# Fitting a minibinder to bacterial 3-dehydroquinate dehydratase

This site on bacterial 3-dehydroquinate dehydratase combines a β-strand with loops and helices that mix greasy and charged side chains. A binder must cover nonpolar surface while replacing the hydrogen bonds that polar groups would otherwise make with water.

Target sequence: MKKILVINGPNLNLLGSRDPEIYGNKNLQDVERMLNKFLVENKLEKEFEVQFFQSNHEGDLIDFIQDNTKDTHAIIINPGGLTTVGFPLLDALIDSSKLSIEVHISDIHKREEFRRNSIFPNYCVSQISGMGIEGYIQALSDICKYPTEKNNGI

Starting binder, 66 residues: MVYLTINKERYDNDPVVRAMYDLNYEGLLEKFKDQWENNPDAVVEFVFESKEDYYKALEEAEKLLQ

Folding the sequences together gives this model.
Amino acid sequence: MKKILVINGPNLNLLGSRDPEIYGNKNLQDVERMLNKFLVENKLEKEFEVQFFQSNHEGDLIDFIQDNTKDTHAIIINPGGLTTVGFPLLDALIDSSKLSIEVHISDIHKREEFRRNSIFPNYCVSQISGMGIEGYIQALSDICKYPTEKNNGI
Amino acid sequence: MVYLTINKERYDNDPVVRAMYDLNYEGLLEKFKDQWENNPDAVVEFVFESKEDYYKALEEAEKLLQ
């Protein structure tokens, strides 16, 4: 079973109560349900599983990565409020050595200039922004198709 | 707009992304190869006007690999 961590940073616990034109009306529990549904609909649930986590505290996010690194295949991360400043969290990702994809619900390039320069690119193999919550699904799809080792699904 | 940013590792190891890049960015491929020669830590950005345009680009790239 290949475990994929889906990690969500500060303020993402408010998803679903923010501006619906930018974020839609779905919350993180809806996102988790949609990711699990994606696995079942594509017959990937026997090979992959998702473990979902959110915290407003950088230390909690770091601890979660470290506590789960041994059993982790890949990481999907939405750094939230840590996008431009979360260097300790980035170090935890680097130390994990896991395939990582960064996701943003909104188009971060249209926000204030100091918010659009994520520190996570280059270690994260890709960043997806501006797709709403479908960015999580696309990141999961990309990980499941990523050619890192033999698929053992017989 | 939809932004997809990739690093050299993803480009080198993901044939679908490589095909999507090659199909949708005429003449830019050689420019970005030069960027990676001069700065291997550089990232490459795809920009799409919509989710639909992004999904269409993926579908076209996958067809070429069949």

All structures and effects here are computational: each verdict comes from a predicted complex, with no assay behind it.

The binder's first strand pairs with the target's Val125, Gln127 and Ser129, while its third helix covers the target's Met131. Substitutions are always in the binder. Each mutant is built on and compared with the running best, initially the starting design.

## Leu4Pro/Asp14Arg

Leu4Pro/Asp14Arg is predicted to weaken binding greatly. Originally, Leu4 grazes the target's Ser126–Ile128, and loop residue Asp14 grazes its Tyr146. The mutant has no reliable placement. Proline lacks a backbone NH and may distort the pairing strand, though the charge reversal could also matter.

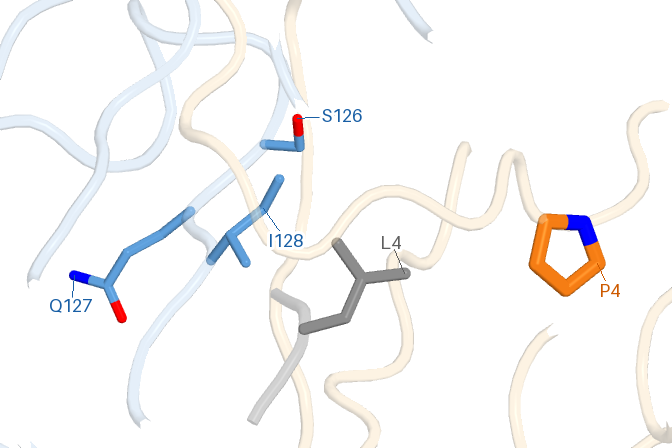
Leu4Pro on the earlier pose near target Ser126–Ile128, with old side chains gray, new ones orange and target residues blue. Here and below, any dashes link polar atoms that lie close in one sampled model; the text follows the consensus of the predictions, so the two can differ.

## Arg10Met/Asp14Phe/Lys51Glu

With Arg10Met/Asp14Phe/Lys51Glu, the modelled interface deteriorates. In the first helix, Met10 keeps arginine's packing on target Val125 and Ser126 but loses the hydrogen bond to Ser126 and the salt bridge to Asp142. In the third, Glu51 still touches target Met131 but cannot bridge to Glu134, which also loses its bond from binder Tyr55. Phe14's new packing on target Asp142 and Tyr146 apparently cannot compensate.

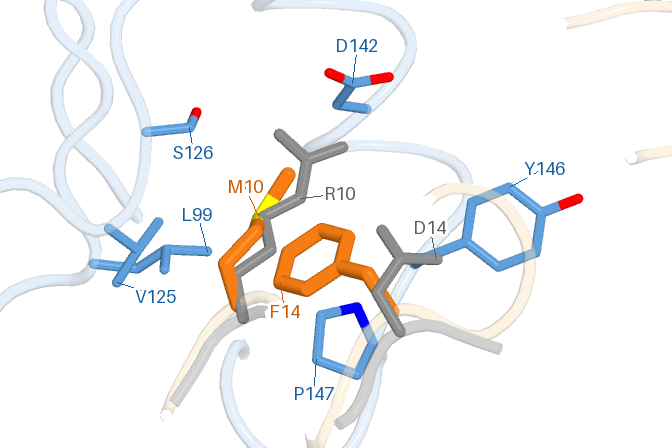
Arg10Met and Asp14Phe beside target Val125, Ser126, Asp142 and Tyr146.

## Tyr3Ala/Ile6Met/Glu62Lys

Tyr3Ala/Ile6Met/Glu62Lys is far less likely to bind, by the model, and its position is uncertain. Alanine removes the strand's ring that rests on target His109, while Lys62 puts a positive charge where glutamate paired with target Lys145. Either could be costly; Ile6 only brushed the target.

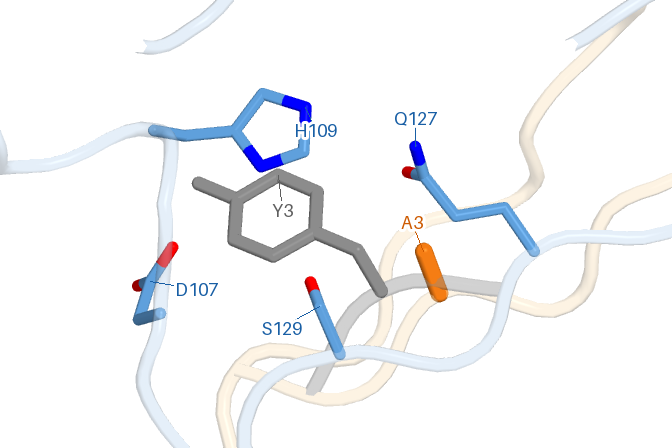
Tyr3Ala on the earlier pose near target His109 and Ser129.

## Thr5Lys/Tyr55Glu

Thr5Lys/Tyr55Glu leaves predicted binding about the same. Lys5 keeps the backbone bond to target Gln127, adds packing there and hydrogen-bonds to His109. Glu55 gives up tyrosine's contacts with target Met131 and Glu134 and brings like charges together. A gain may be cancelling a loss, and the running best stands.

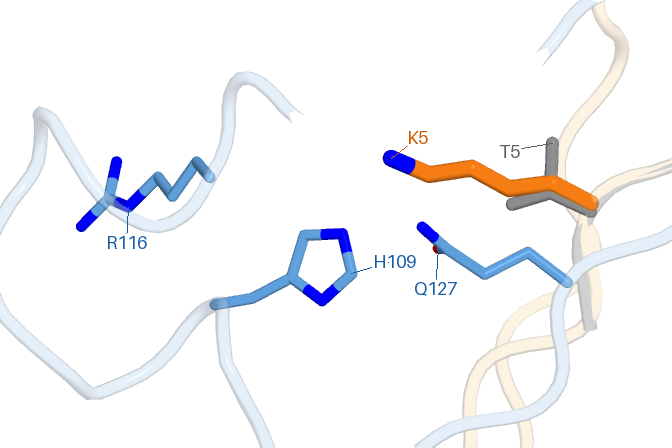
Thr5Lys beside target His109, Arg116 and Gln127.

## Glu45Asp/Leu58Thr

The modelled interface is essentially no better or worse with Glu45Asp/Leu58Thr, which is not kept. On the second strand, Asp45 trades a glancing contact with target His109 for a salt bridge to Arg115. Thr58 loses leucine's slight touch on target Gln138. Exposed salt bridges often add little, because water already solvates both charges.

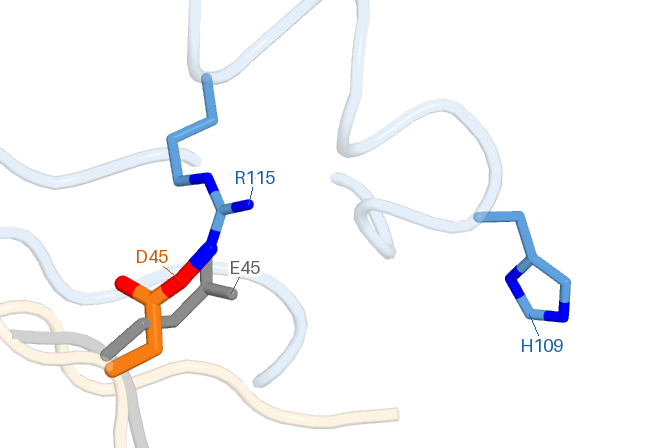
Glu45Asp beside target His109 and Arg115.

## Asp14Phe/Asp41Asn

Asp14Phe/Asp41Asn is predicted to weaken binding, and no dependable pose emerges. Both loop aspartates lose their charge: Asp14 near target Tyr146, and Asp41 against target Asn122. These modest contacts do not explain the result.

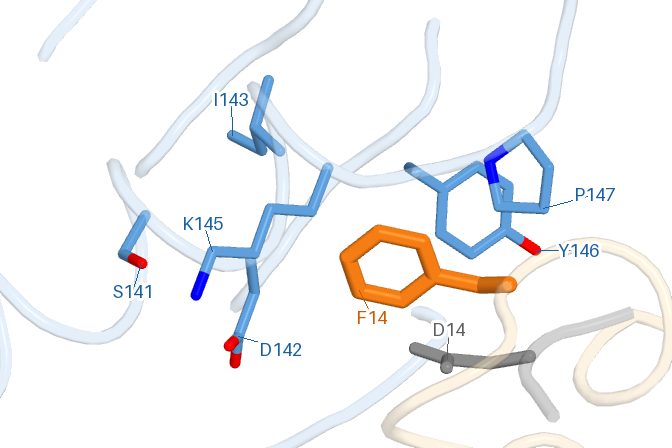
Asp14Phe on the earlier pose near target Asp142 and Tyr146.

## Thr5Ser/Asp14Thr

The modelled interface deteriorates sharply with Thr5Ser/Asp14Thr, leaving the binder's placement unresolved. Thr5 bonded to target Gln127 through its backbone, as serine could too. Perhaps losing the β-branch loosens the strand, or Asp14 supports the binder's own loop.

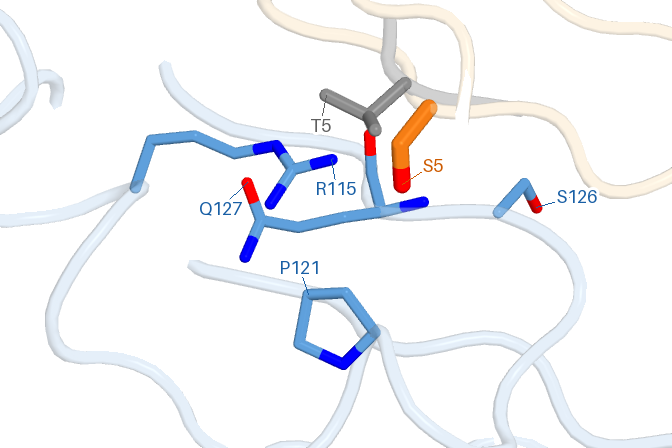
Thr5Ser near target Ser126 and Gln127.

## Tyr3Pro/Arg10Lys

By the model, Tyr3Pro/Arg10Lys is much less likely to bind and has no trustworthy pose. Proline removes both the ring on target His109 and the NH available for strand pairing at Ser129. Lysine keeps the charge facing target Asp142 but offers fewer hydrogen-bonding options than arginine.

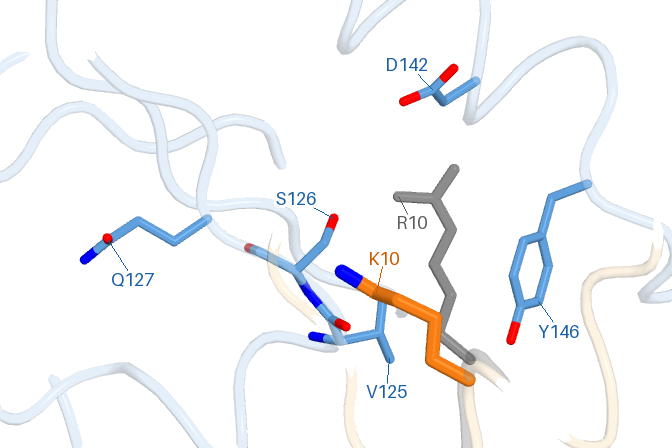
Arg10Lys on the earlier pose near target Ser126 and Asp142.

## Tyr3Asn/Ile6Met/Arg10Ser

Predicted binding weakens severely with Tyr3Asn/Ile6Met/Arg10Ser, and the model cannot place the mutant reliably. Asparagine offers target His109 no aromatic face, and serine cannot form a salt bridge to Asp142. Both losses are plausible causes, though Met6 may contribute.

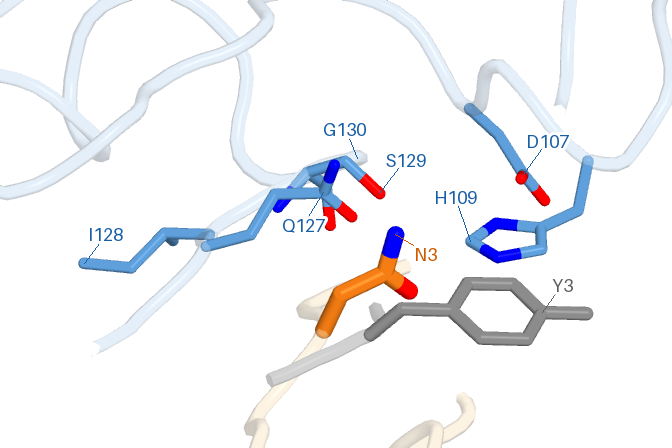
Tyr3Asn on the earlier pose near target Asp107, His109 and Ser129.

## Thr5Ile/Asp41Glu

Thr5Ile/Asp41Glu is predicted to strengthen binding and becomes the running best. Ile5 retains the backbone bond to target Gln127 and adds packing against it; isoleucine is β-branched like threonine, suiting a strand, but offers more nonpolar surface. Glu41 still lies against target Asn122 and now hydrogen-bonds to it through the binder's backbone. Either substitution could be responsible.

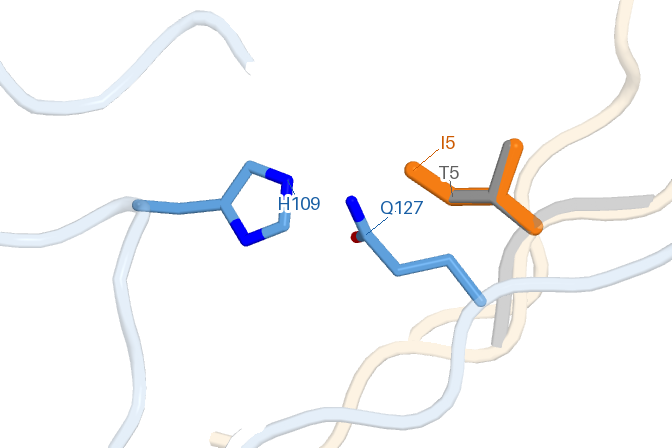
Thr5Ile beside target His109 and Gln127.

## Tyr3Glu/Ile5Tyr/Tyr55Asp

Tyr3Glu/Ile5Tyr/Tyr55Asp makes binding far less likely, by the model, with no settled pose. Tyr3 now contacts target Asp107 as well as His109, and Tyr55 bonds to target Glu134, so both new carboxylates risk repulsion. Tyr5 may also fit poorly where isoleucine met target Gln127.

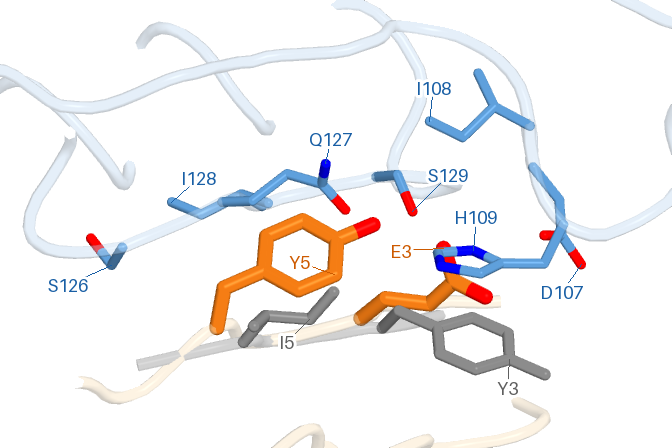
Ile5Tyr and Tyr3Glu on the earlier pose near target Asp107, His109 and Gln127.

## Asn7Gly/Asp12Lys/Lys51Tyr

With Asn7Gly/Asp12Lys/Lys51Tyr, the modelled interface deteriorates badly and no convincing complex forms. Glycine removes the amide that bonds to the backbone of target Asn122, and may loosen the strand beside Val125. Tyr51 cannot replace lysine's salt bridge to target Glu134. Asp12 had no persistent target contact.

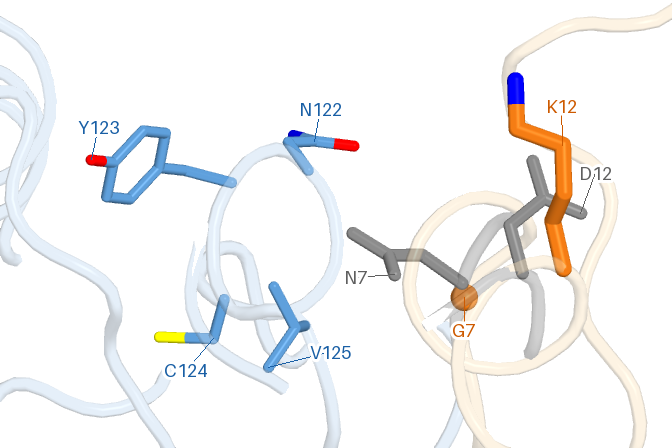
Asn7Gly and Asp12Lys near target Asn122–Val125.

## Tyr3Leu/Leu4Tyr

Tyr3Leu/Leu4Tyr is predicted to weaken binding drastically, leaving the pose in doubt. Leucine is greasy but lacks the flat ring that meets target Asp107 and His109. Tyr4 adds bulk where leucine only skimmed the target's strand, and might disturb the binder's fold.

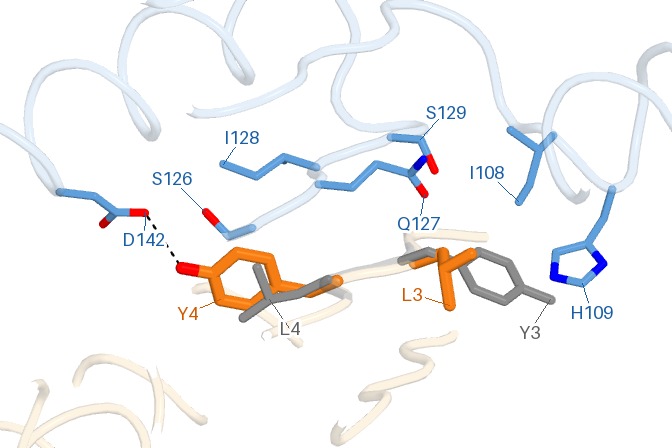
Tyr3Leu and Leu4Tyr near target His109 and Ser126–Ser129.

## Ala19Gln/Tyr54Phe

The modelled interface improves with Ala19Gln/Tyr54Phe, and both substitutions are carried forward. Position 19, in the second helix, makes no lasting target contact before or after. Phe54 covers target Met131 and Gln138 as tyrosine did. Removing a partly buried hydroxyl may help, but the contacts give no clear explanation.

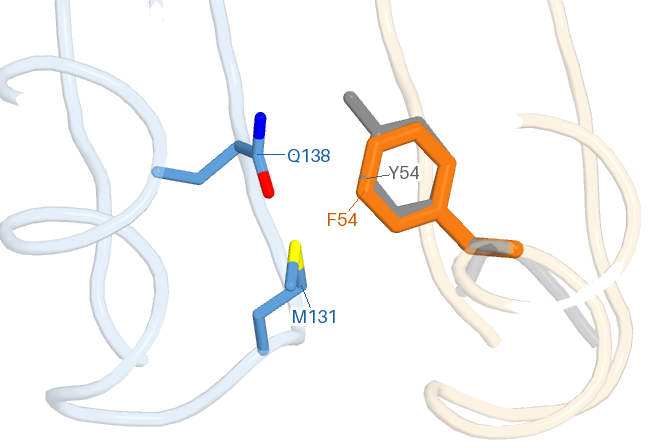
Tyr54Phe beside target Met131 and Gln138.

## Glu9Lys/Met20Phe/Tyr21Leu

Glu9Lys/Met20Phe/Tyr21Leu is far more likely to bind, by the model, and becomes the running best. Met20 had no stable target contact, whereas Phe20 nestles among the target's Leu99, Ile101, Val125, Asp142, Ile143 and Tyr146. Lys9 loses glutamate's faint touch on target Val125, and Leu21 gains one.

The pose also shifts. Binder Asn7 exchanges its bond to target Asn122 for bonds to the backbones of Pro121 and Cys124, while binder Arg10 leaves Val125 and bonds to the backbone of Tyr123. Burying the ring in a largely hydrophobic pocket is the likeliest source of the gain, although no mutant isolates it.

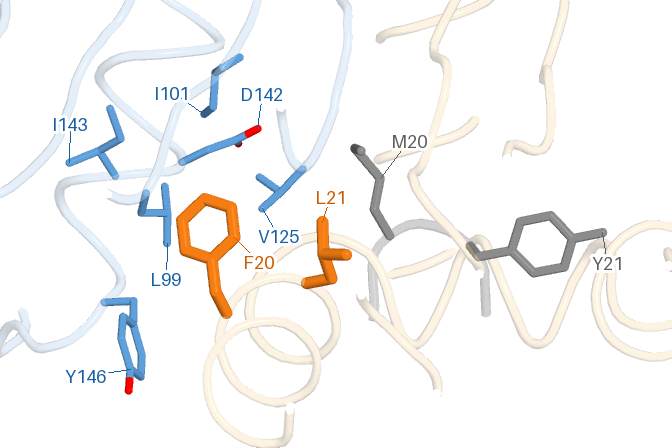
Met20Phe and Tyr21Leu near target Leu99, Ile101, Val125 and Tyr146, with the old binder laid onto the new pose.

## Lys51Gln/Phe54Gln

Predicted binding weakens greatly with Lys51Gln/Phe54Gln, and the binder has no credible placement. The substitutions remove the charge paired with target Glu134 and the ring covering Met131 and Gln138. Neutral, polar amides probably serve neither role.

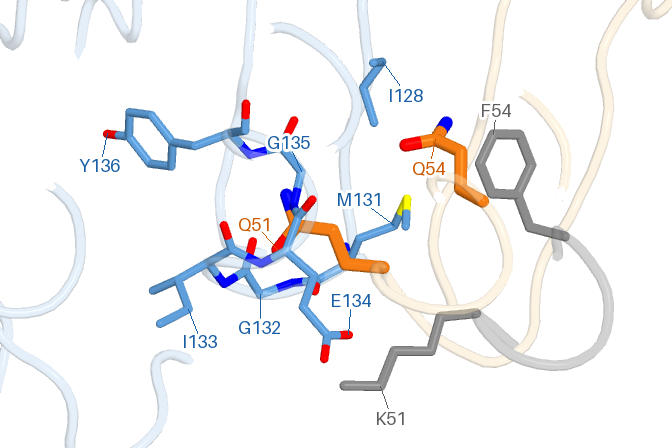
Lys51Gln and Phe54Gln on the earlier pose near target Met131 and Glu134.

## Lys51Arg/Phe54Trp

Lys51Arg/Phe54Trp causes the modelled interface to deteriorate. Trp54 keeps phenylalanine's contacts, reaches target Ile128 and hydrogen-bonds to Gln138. Arg51 still lies against target Met131 and Glu134, but the salt bridge disappears, as does binder Tyr55's bond to Glu134. The larger side chains may upset the local geometry.

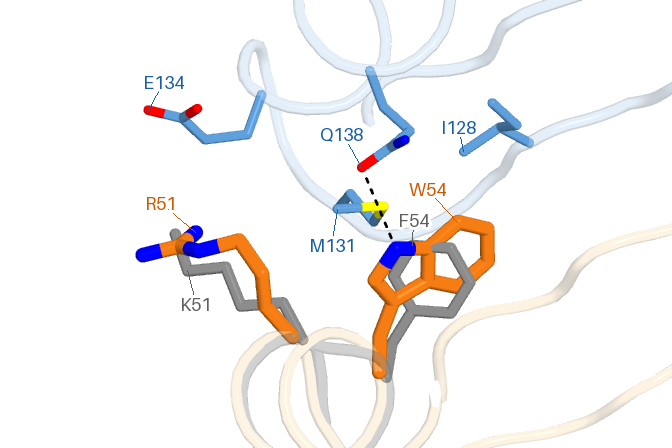
Phe54Trp and Lys51Arg beside target Ile128, Met131, Glu134 and Gln138.

## The resulting design

The best design overall carries Thr5Ile/Glu9Lys/Ala19Gln/Met20Phe/Tyr21Leu/Asp41Glu/Tyr54Phe. It is predicted to bind far more strongly than the start, with a confidently modelled interface.

Final sequence: MVYLIINKKRYDNDPVVRQFLDLNYEGLLEKFKDQWENNPEAVVEFVFESKEDFYKALEEAEKLLQ

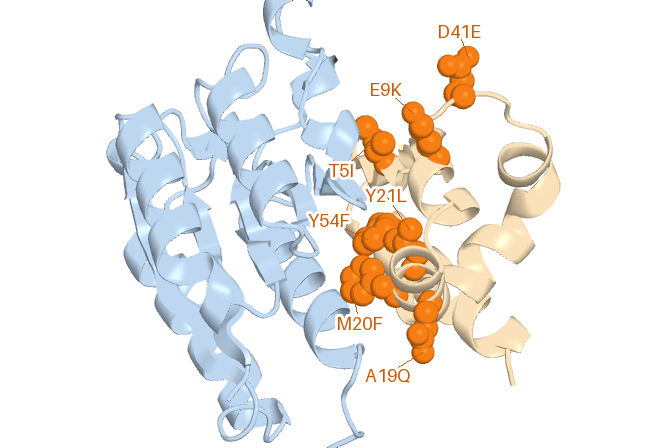
The whole final complex, with the target pale blue, the binder pale orange and side chains that differ from the start as orange spheres.

## What this target wants

Because substitutions arrive together, each preference is an inference. The predictions favor a binder strand paired with the target's Val125, Gln127 and Ser129, carrying tyrosine at position 3 against His109, isoleucine at 5 against Gln127, and asparagine at 7 to bond with the target's backbone. Arginine at 10 supplies further polar contact.

They also favor two aromatic anchors. Binder Phe20 fills the pocket by target Leu99, Ile101 and Ile143, with binder Asn24 and Tyr25 bonding to Asp142 nearby. Binder Phe54 covers target Met131, flanked by Lys51 and Tyr55, which engage target Glu134.

The predictions argue against proline or glycine in the pairing strand, acids facing target Asp107 or Glu134, and polar or oversized replacements for binder Phe54. Every mutant that replaces binder Tyr3, Arg10, Asp14 or Lys51 fares worse in the model, so added contacts should not come at their expense.